# Mutating a minibinder against a winged helix-turn-helix regulator

The binder covers a lysine-rich surface on its target, a bacterial winged helix-turn-helix transcriptional regulator. At the centre, a helix presents small polar side chains beside a leucine and valine patch, with strands and loops alongside.

Target sequence: MISFQEAEIRSNIIKALAHPVRLMIVDLLQNGERPFSEINSTFHFDKSTVSKHLLVLKEAGIVSSRKNGHDMIYQLEVPCVTDFFGCVTAVIENNVRRQQVCLCKR

Starting binder, 82 residues: GWRLEVIAEVARRARGDRRLGRVAARYGATIASFALEWAEEQAEDEGASPEEVVSREEFERFVVAMYEEFREVFPDELERLQ

Structure prediction before any mutation:
């Protein structure tokens, strides 16, 4: 069993993914690196809000960036995060199936 | 508490820095709000205050990183302040 300290480290990384906007950013990046301008155009918030979410992902080590002229290019550091999304999808599907069974048994 | 002190300290340093003074003028309040929100998110669901979960050094690093990120992402907007 992993230690409490190791569990805390893992938890802090997962917290960086625990936001809808950050999950959408990661999903967008799984198919390749993108400039800030393209990431920003996907959302309807202020540039500063999008930049804040990207920094949260960068500080957790999930995303990295490099400067390219007047734009920042962002990429996933950990492409295996998409396997995690598959696990989350499986949980969602199981929850729906379990709820349907419960409703039938009334 | 000490988080507001860190925010003010980093803002003062940024105002005196040629590279970051314009970020502080345009985004200082925004960065303060985001840094406090980030600290609250770290403490969420643990029953602890942000002061117990995020050290002063960690918080300062995040505030500084916000200033640097904004300087790199928004150069055209910051150049208009000259």

All structures and binding outcomes here are computed predictions, and none has been measured.

The binder meets the target through helices 2 and 3. Each candidate mutates the working design, meaning the best binder so far, and is compared with it.

## Glutamate 58 to arginine

With Arg58 in place, binding is expected to increase over the starting design. On binder helix 3, the glutamate has no steady partner, whereas arginine forms a salt bridge with target Glu59, which may contribute to the gain. Binder Trp38 also settles against target Val56 and Glu59, and binder Glu69 against target Tyr74, while binder Glu72 loses its backbone hydrogen bond to target Lys67. The mutation is kept.

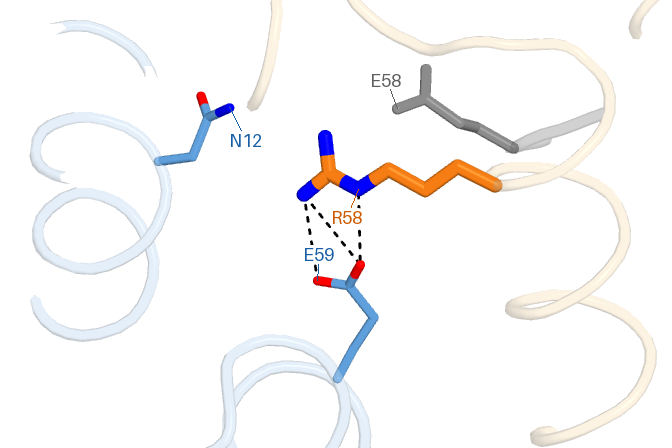
Glutamate 58 to arginine, with the old side chain gray, the new one orange, and target Asn12 and Glu59 blue. The close-ups each come from a single predicted structure, whose polar contacts are dashed; the text counts only contacts that most of the models share.

## Glutamate 69 to glutamine, phenylalanine 74 to lysine

Carrying Gln69 and Lys74, the binder is greatly impaired in predicted binding. In the working design, binder Glu69 pairs with target Lys58, hydrogen-bonds to target Tyr74 and rests on target Leu55, while binder Phe74 lies against target Lys47 and Ser48. The candidate cannot be placed reliably and is dropped. Removing an acid and adding a lysine plausibly suits this positive surface poorly.

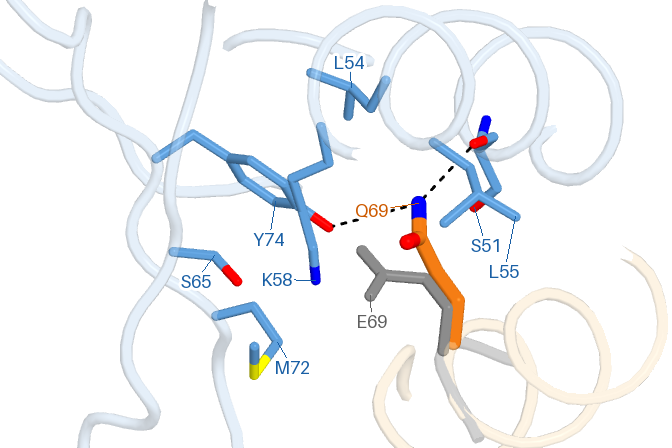
Glutamate 69 to glutamine, near target Leu55, Lys58 and Tyr74.

## Glutamate 69 to tyrosine

The binder bearing Tyr69 is predicted to stick far worse than the working design. No dependable pose emerges, and this time a single helix 3 mutation is responsible. Tyrosine is bulky and neutral, so the likely cost is the salt bridge to target Lys58. Glutamate stays.

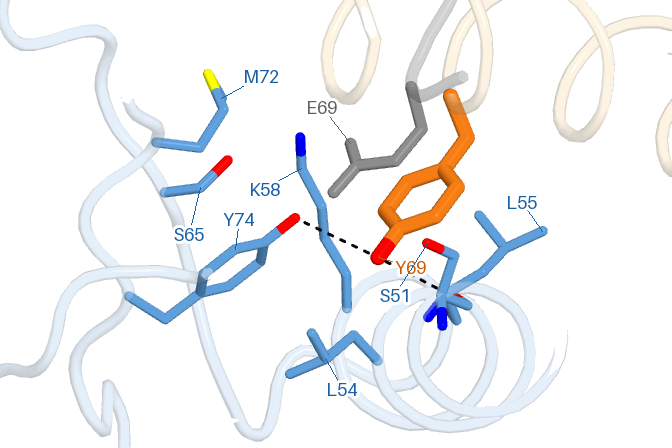
Glutamate 69 to tyrosine, near target Leu55, Lys58 and Tyr74.

## Serine 33 to arginine, phenylalanine 34 to histidine

The modelled affinity conferred by Arg33 and His34 exceeds that of the working design. On binder helix 2, histidine keeps phenylalanine's packing against target Ser48, Thr49 and Lys52 and adds a hydrogen bond to that serine. A polar ring may suit this hydroxyl-rich spot, although the mutations are not separated. Binder position 33 has no steady contact before or after. Both are kept, even though binder Trp38 loses its packing and binder Arg58 its salt bridge.

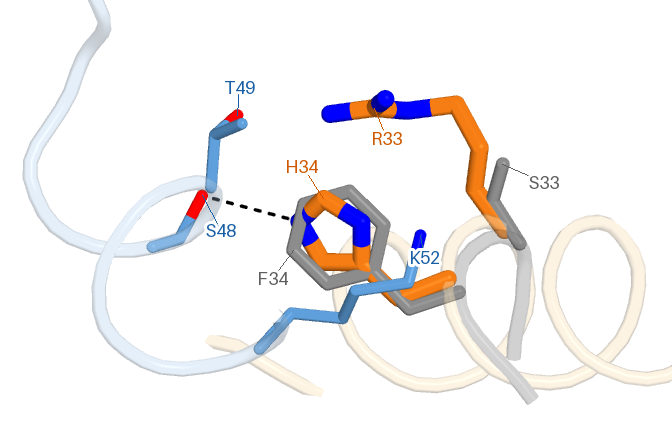
Phenylalanine 34 to histidine and serine 33 to arginine, with target Ser48, Thr49 and Lys52.

## Arginine 3 to leucine, aspartate 45 to serine, methionine 66 to leucine

Once Leu3, Ser45 and Leu66 are introduced, binding is expected to increase. Binder positions 3 and 45, on helices 1 and 2, have no lasting target contact in either form. On helix 3, leucine covers target Lys52 and Leu55 just as methionine does. The contacts do not explain the gain, and all three mutations carry forward.

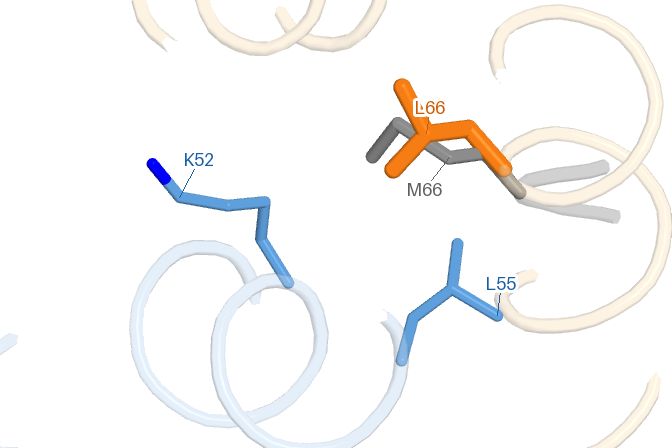
Methionine 66 to leucine, with target Lys52 and Leu55.

## Histidine 34 to valine, glutamate 72 to isoleucine

Carrying Val34 and Ile72, the binder is severely impaired in computed binding. Valine gives up the hydrogen bond to target Ser48 and the packing on target Thr49. Isoleucine lies against target Lys67, Asp71 and Met72 but loses glutamate's salt bridge and backbone hydrogen bond to that lysine. These polar losses may outweigh new links from binder Arg33 and Arg58 to target Ser48 and Glu59, respectively. Neither mutation is kept.

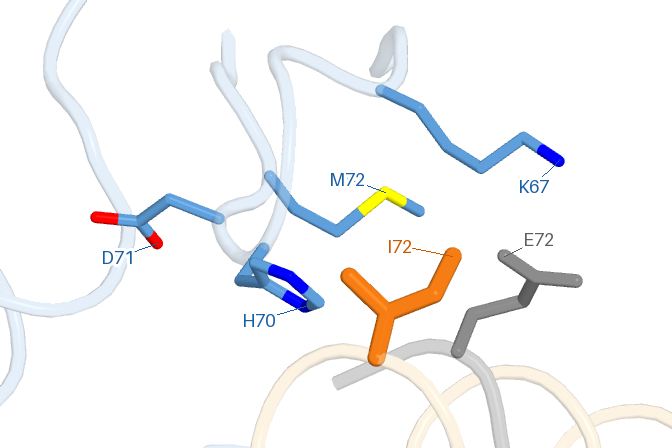
Glutamate 72 to isoleucine, with target Lys67, Asp71 and Met72.

## Glutamate 69 to isoleucine, phenylalanine 74 to histidine

The binder bearing Ile69 and His74 is predicted to hold the target far less well. Isoleucine touches target Leu54 and Leu55 but cannot make glutamate's polar links to target Lys58 and Tyr74. Histidine stays on target Lys47 and hydrogen-bonds to target Ser51, leaving target Phe36 and Ser48. Binder Glu72 also loses its bonds to target Lys67. The new contacts seem a poor exchange, and the pair is dropped.

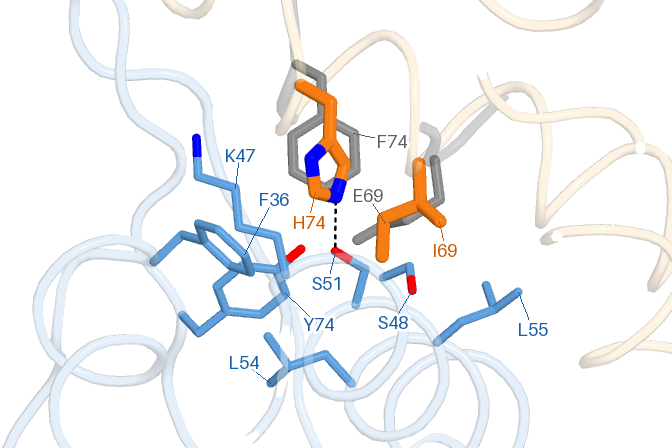
Phenylalanine 74 to histidine and glutamate 69 to isoleucine, with target Lys47, Ser51, Leu54 and Leu55.

## Phenylalanine 74 to tyrosine

The predicted affinity conferred by this tyrosine trails that of the working design. Phenylalanine, late in binder helix 3, lies across target Phe36, Lys47, Ser48 and Ser51. Tyrosine hydrogen-bonds to the backbone of target Lys47 and Ser48 but packs only on the lysine. Accommodating the hydroxyl may cost more in packing than it returns, so phenylalanine stays.

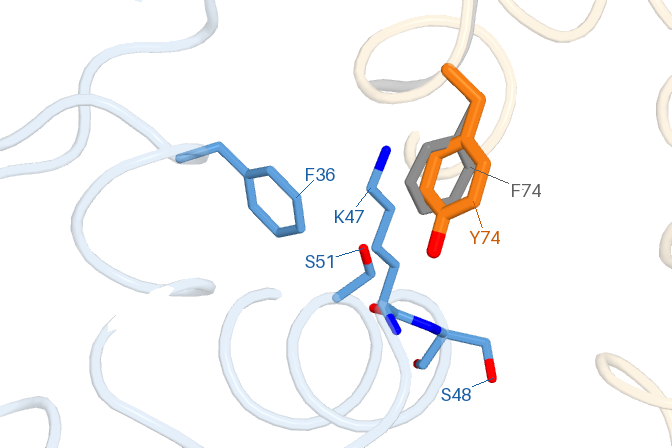
Phenylalanine 74 to tyrosine, with target Phe36, Lys47, Ser48 and Ser51.

## Alanine 65 to glycine, phenylalanine 70 to tyrosine

With Gly65 and Tyr70, binding is expected to decrease. Lacking alanine's methyl group, glycine only grazes target Leu55 and may loosen binder helix 3. Tyrosine remains on target Ser48, hydrogen-bonds to its backbone and reaches target Ser51, which binder Phe74 leaves. Either mutation could be responsible, and both are discarded.

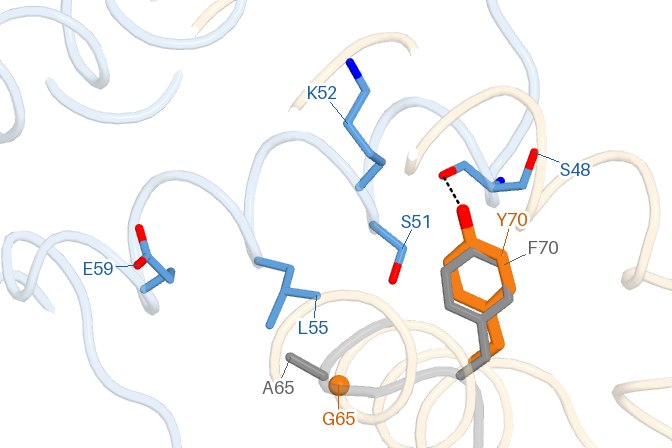
Phenylalanine 70 to tyrosine and alanine 65 to glycine, with target Ser48, Ser51 and Leu55.

## Proline 75 to alanine, arginine 80 to alanine

Carrying Ala75 and Ala80, the binder is improved in predicted binding. Before and after, binder position 75 only brushes target Lys67, and position 80 has no steady partner. Nearby, binder Val73 gains packing on target Lys47 and Ser51 and a backbone hydrogen bond to that lysine, while binder Phe74 leaves target Phe36 and Ser51. Alanine favors helices, so the pair may let the end of helix 3 settle differently. Both are kept.

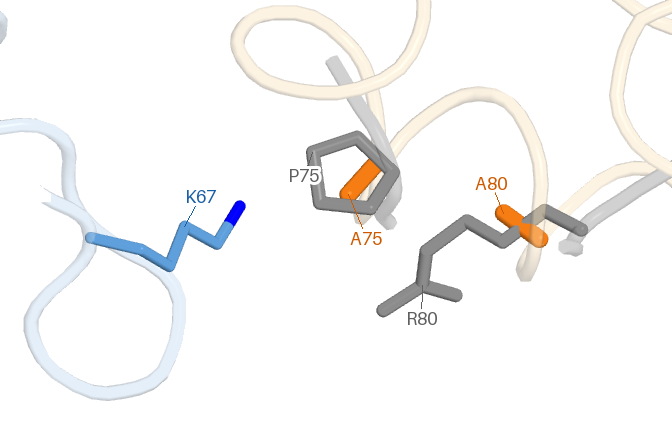
Proline 75 to alanine and arginine 80 to alanine, with target Lys67.

## Glutamate 69 to lysine, glutamate 79 to proline

The binder bearing Lys69 and Pro79 is predicted to stick far worse. Its placement is uncertain, but lysine at binder position 69 would face target Lys58, plausibly turning attraction into repulsion. Binder Glu79 only skims target His70, though proline there could distort the helix. The pair is dropped.

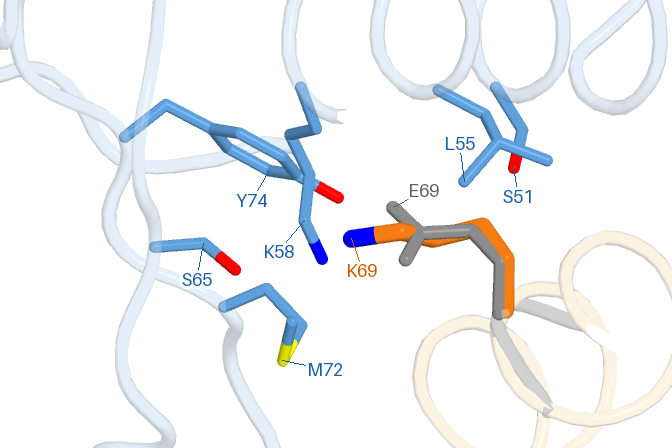
Glutamate 69 to lysine, laid onto the earlier design's pose, with target Leu55, Lys58 and Tyr74.

## Phenylalanine 62 to leucine, leucine 66 to lysine

The computed affinity conferred by Leu62 and Lys66 falls far below that of the working design. Binder Phe62 covers target Leu55, Val56 and Glu59, and binder Leu66, a helical turn away, covers target Lys52 and Leu55. The candidate finds no convincing pose and is set aside. Shrinking one side chain and charging the other probably disrupts this hydrophobic centre.

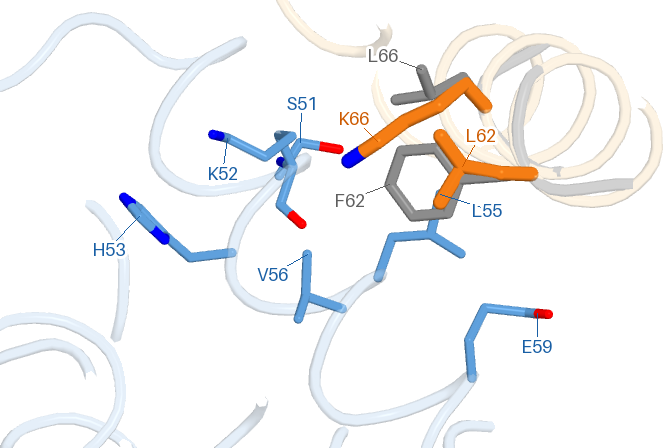
Phenylalanine 62 to leucine and leucine 66 to lysine, laid onto the earlier design's pose, with target Lys52, Leu55 and Val56.

## Alanine 14 to phenylalanine, arginine 58 to glutamate, tyrosine 67 to phenylalanine

Once Phe14, Glu58 and Phe67 enter the binder, binding is expected to decrease. Binder Arg58 lightly touches target Asn12, whereas glutamate has no steady contact. Neither does binder position 14, on helix 1, or 67, on helix 3, in either form. The binder adopts a different pose, which these contacts do not explain. None of the mutations is kept.

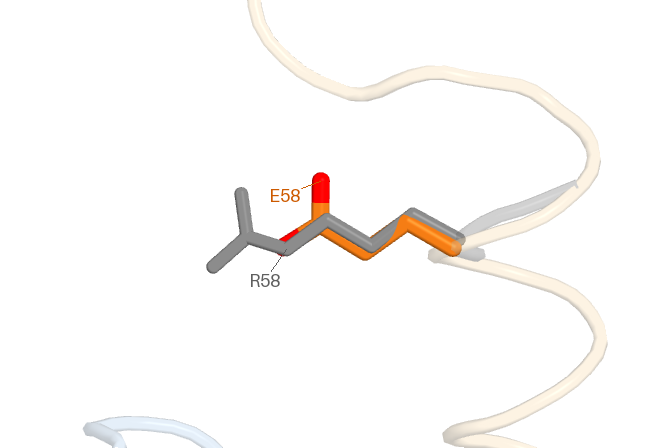
Arginine 58 to glutamate, with the old binder laid onto the new pose and no target residue close enough to draw.

## Arginine 58 to glutamine

Carrying Gln58, the binder is greatly impaired in modelled binding. The faint contact with target Asn12 disappears and the pose shifts. Arginine may help orient the binder, but so slight a contact does not account for so large a loss. Arginine stays.

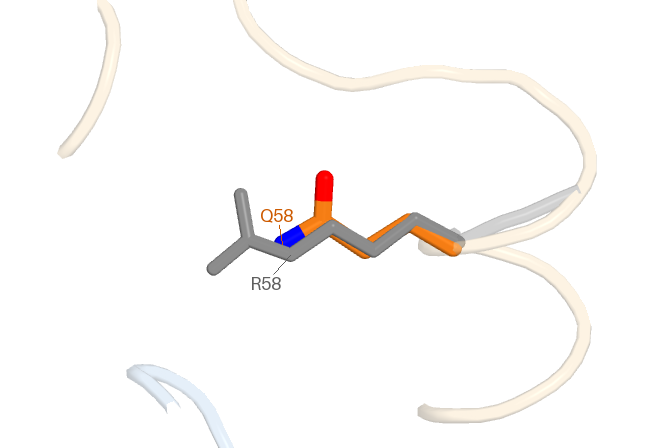
Arginine 58 to glutamine, with the old binder laid onto the new pose and no target residue within drawing range.

## Glutamate 69 to lysine, glutamate 79 to histidine

The binder bearing Lys69 and His79 is predicted to attach far more weakly. Again no trustworthy pose appears, now without a proline at binder position 79. This points toward the shared charge reversal opposite target Lys58, although that mutation is not tested alone. The pair is dropped.

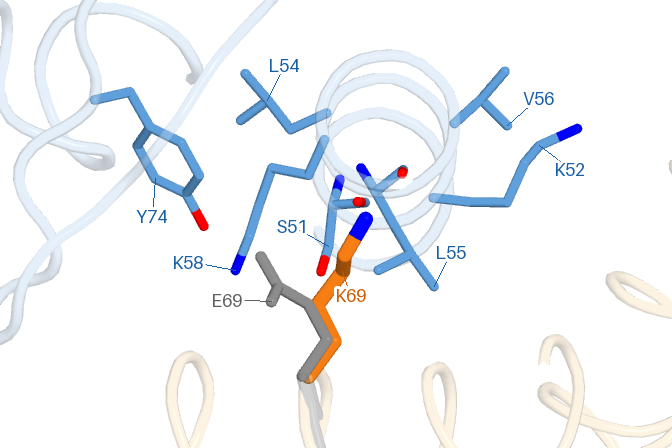
Glutamate 69 to lysine, laid onto the earlier design's pose, near target Leu55, Lys58 and Tyr74.

## Histidine 34 to tyrosine, glutamate 41 to tyrosine

The predicted affinity conferred by Tyr34 and Tyr41 trails that of the working design by a wide margin. Binder Tyr34 keeps a hydrogen bond to target Ser48 and adds bonding to target Thr49. Binder Tyr41 trades glutamate's salt bridge with target Arg22 for hydrogen bonds to the backbone of target Lys15 and Ala18. Meanwhile, binder Leu66 loses its packing on target Lys52, and binder Glu69 on target Leu55. Extra bulk on helix 2 may unseat helix 3, or the lost charge pair may matter. Neither tyrosine is kept.

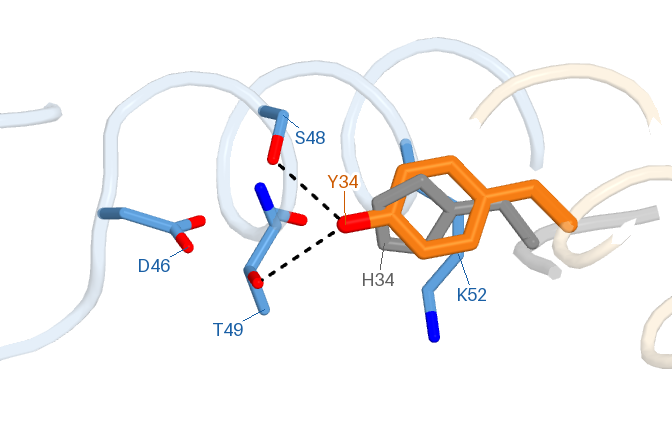
Histidine 34 to tyrosine, with target Ser48, Thr49 and Lys52.

## Glutamate 46 to glutamine, leucine 66 to proline, phenylalanine 74 to valine

With Gln46, Pro66 and Val74, binding is expected to decrease sharply. The candidate has no reliable pose and is discarded. Each mutation is suspect: glutamine removes the charge paired with target Lys15, proline likely kinks helix 3 over target Lys52 and Leu55, and valine offers less surface to target Lys47 and Ser48.

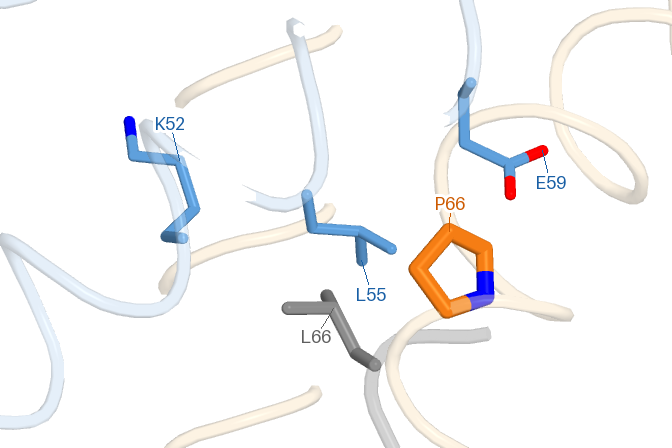
Leucine 66 to proline, laid onto the earlier design's pose, with target Lys52, Leu55 and Glu59.

## Arginine 33 to asparagine, leucine 66 to tryptophan

Carrying Asn33 and Trp66, the binder is impaired in predicted binding. Asparagine loses arginine's glancing contact with target Asp46 and Ser48. Tryptophan still covers target Lys52 and Leu55, but binder His34, Ala65 and Val73 lose packing on target Thr49, Leu55 and Ser51, respectively. The large ring may prop the surfaces apart, though its effect is not isolated. Both mutations are dropped.

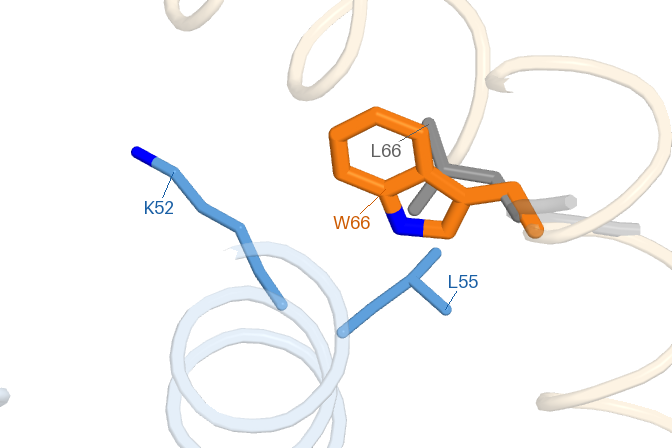
Leucine 66 to tryptophan, with target Lys52 and Leu55.

## Glutamate 69 to histidine

The binder bearing His69 is predicted to stick far worse than the working design. Histidine hydrogen-bonds to target Ser51 and rests against target Leu55 and Tyr74, but loses glutamate's salt bridge to target Lys58 and hydrogen bond to target Tyr74. Binder Leu66 and Val73 also lose some packing. Filling the site apparently cannot replace the carboxylate, and glutamate stays.

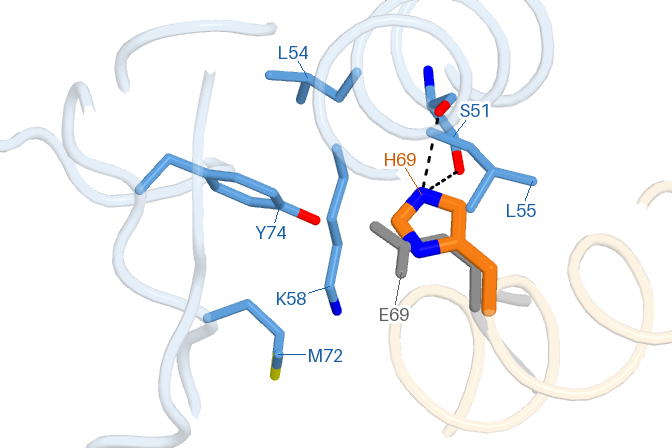
Glutamate 69 to histidine, with target Ser51, Leu55, Lys58 and Tyr74.

## The resulting design

The best design is the candidate that introduces proline 75 to alanine and arginine 80 to alanine. It inherits binder Leu3, Arg33, His34, Ser45, Arg58 and Leu66. It is predicted to bind far better than the start, with a confidently modelled interface.

Final sequence: GWLLEVIAEVARRARGDRRLGRVAARYGATIARHALEWAEEQAESEGASPEEVVSRERFERFVVALYEEFREVFADELEALQ

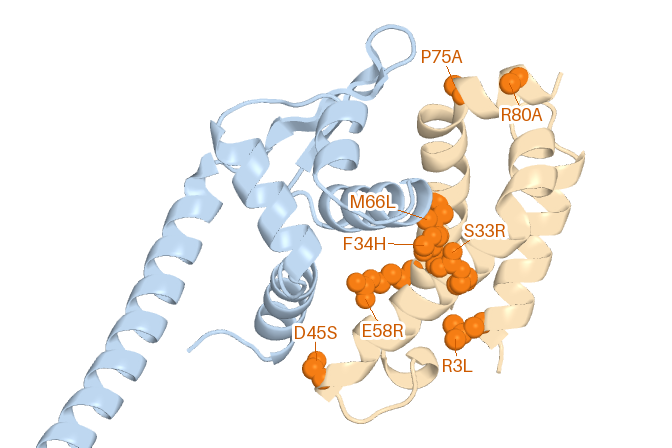
The whole final complex, with the target pale blue, the binder pale orange and side chains that differ from the start as orange spheres.

## What this target wants from a binder

The predictions favor acidic side chains facing the target's positive charges. The clearest case is binder Glu69, which engages target Lys58 and Tyr74: every candidate replacing it fares far worse, including those with no other mutation. Binder Glu41, Glu46, Glu72 and Glu77 pair with target Arg22, Lys15, Lys67 and Lys47, respectively, though none is tested alone.

At the centre, the models favor a hydrophobic helix face, with binder Phe62, Ala65 and Leu66 around target Leu55, and binder Phe70, Val73 and Phe74 over target Lys47, Ser48 and Ser51. Binder position 74 prefers phenylalanine to tyrosine, and binder position 58 prefers arginine despite its inconstant salt bridge. Combined mutations suggest a modest polar ring at binder position 34, beside target Ser48, and alanines at binder positions 75 and 80.

The predictions argue against neutralizing or reversing binder Glu69 and, less directly, against charge, proline or great bulk at binder position 66. They also disfavor gaining hydrogen bonds at the expense of the central packing or the acidic side chains' salt bridges.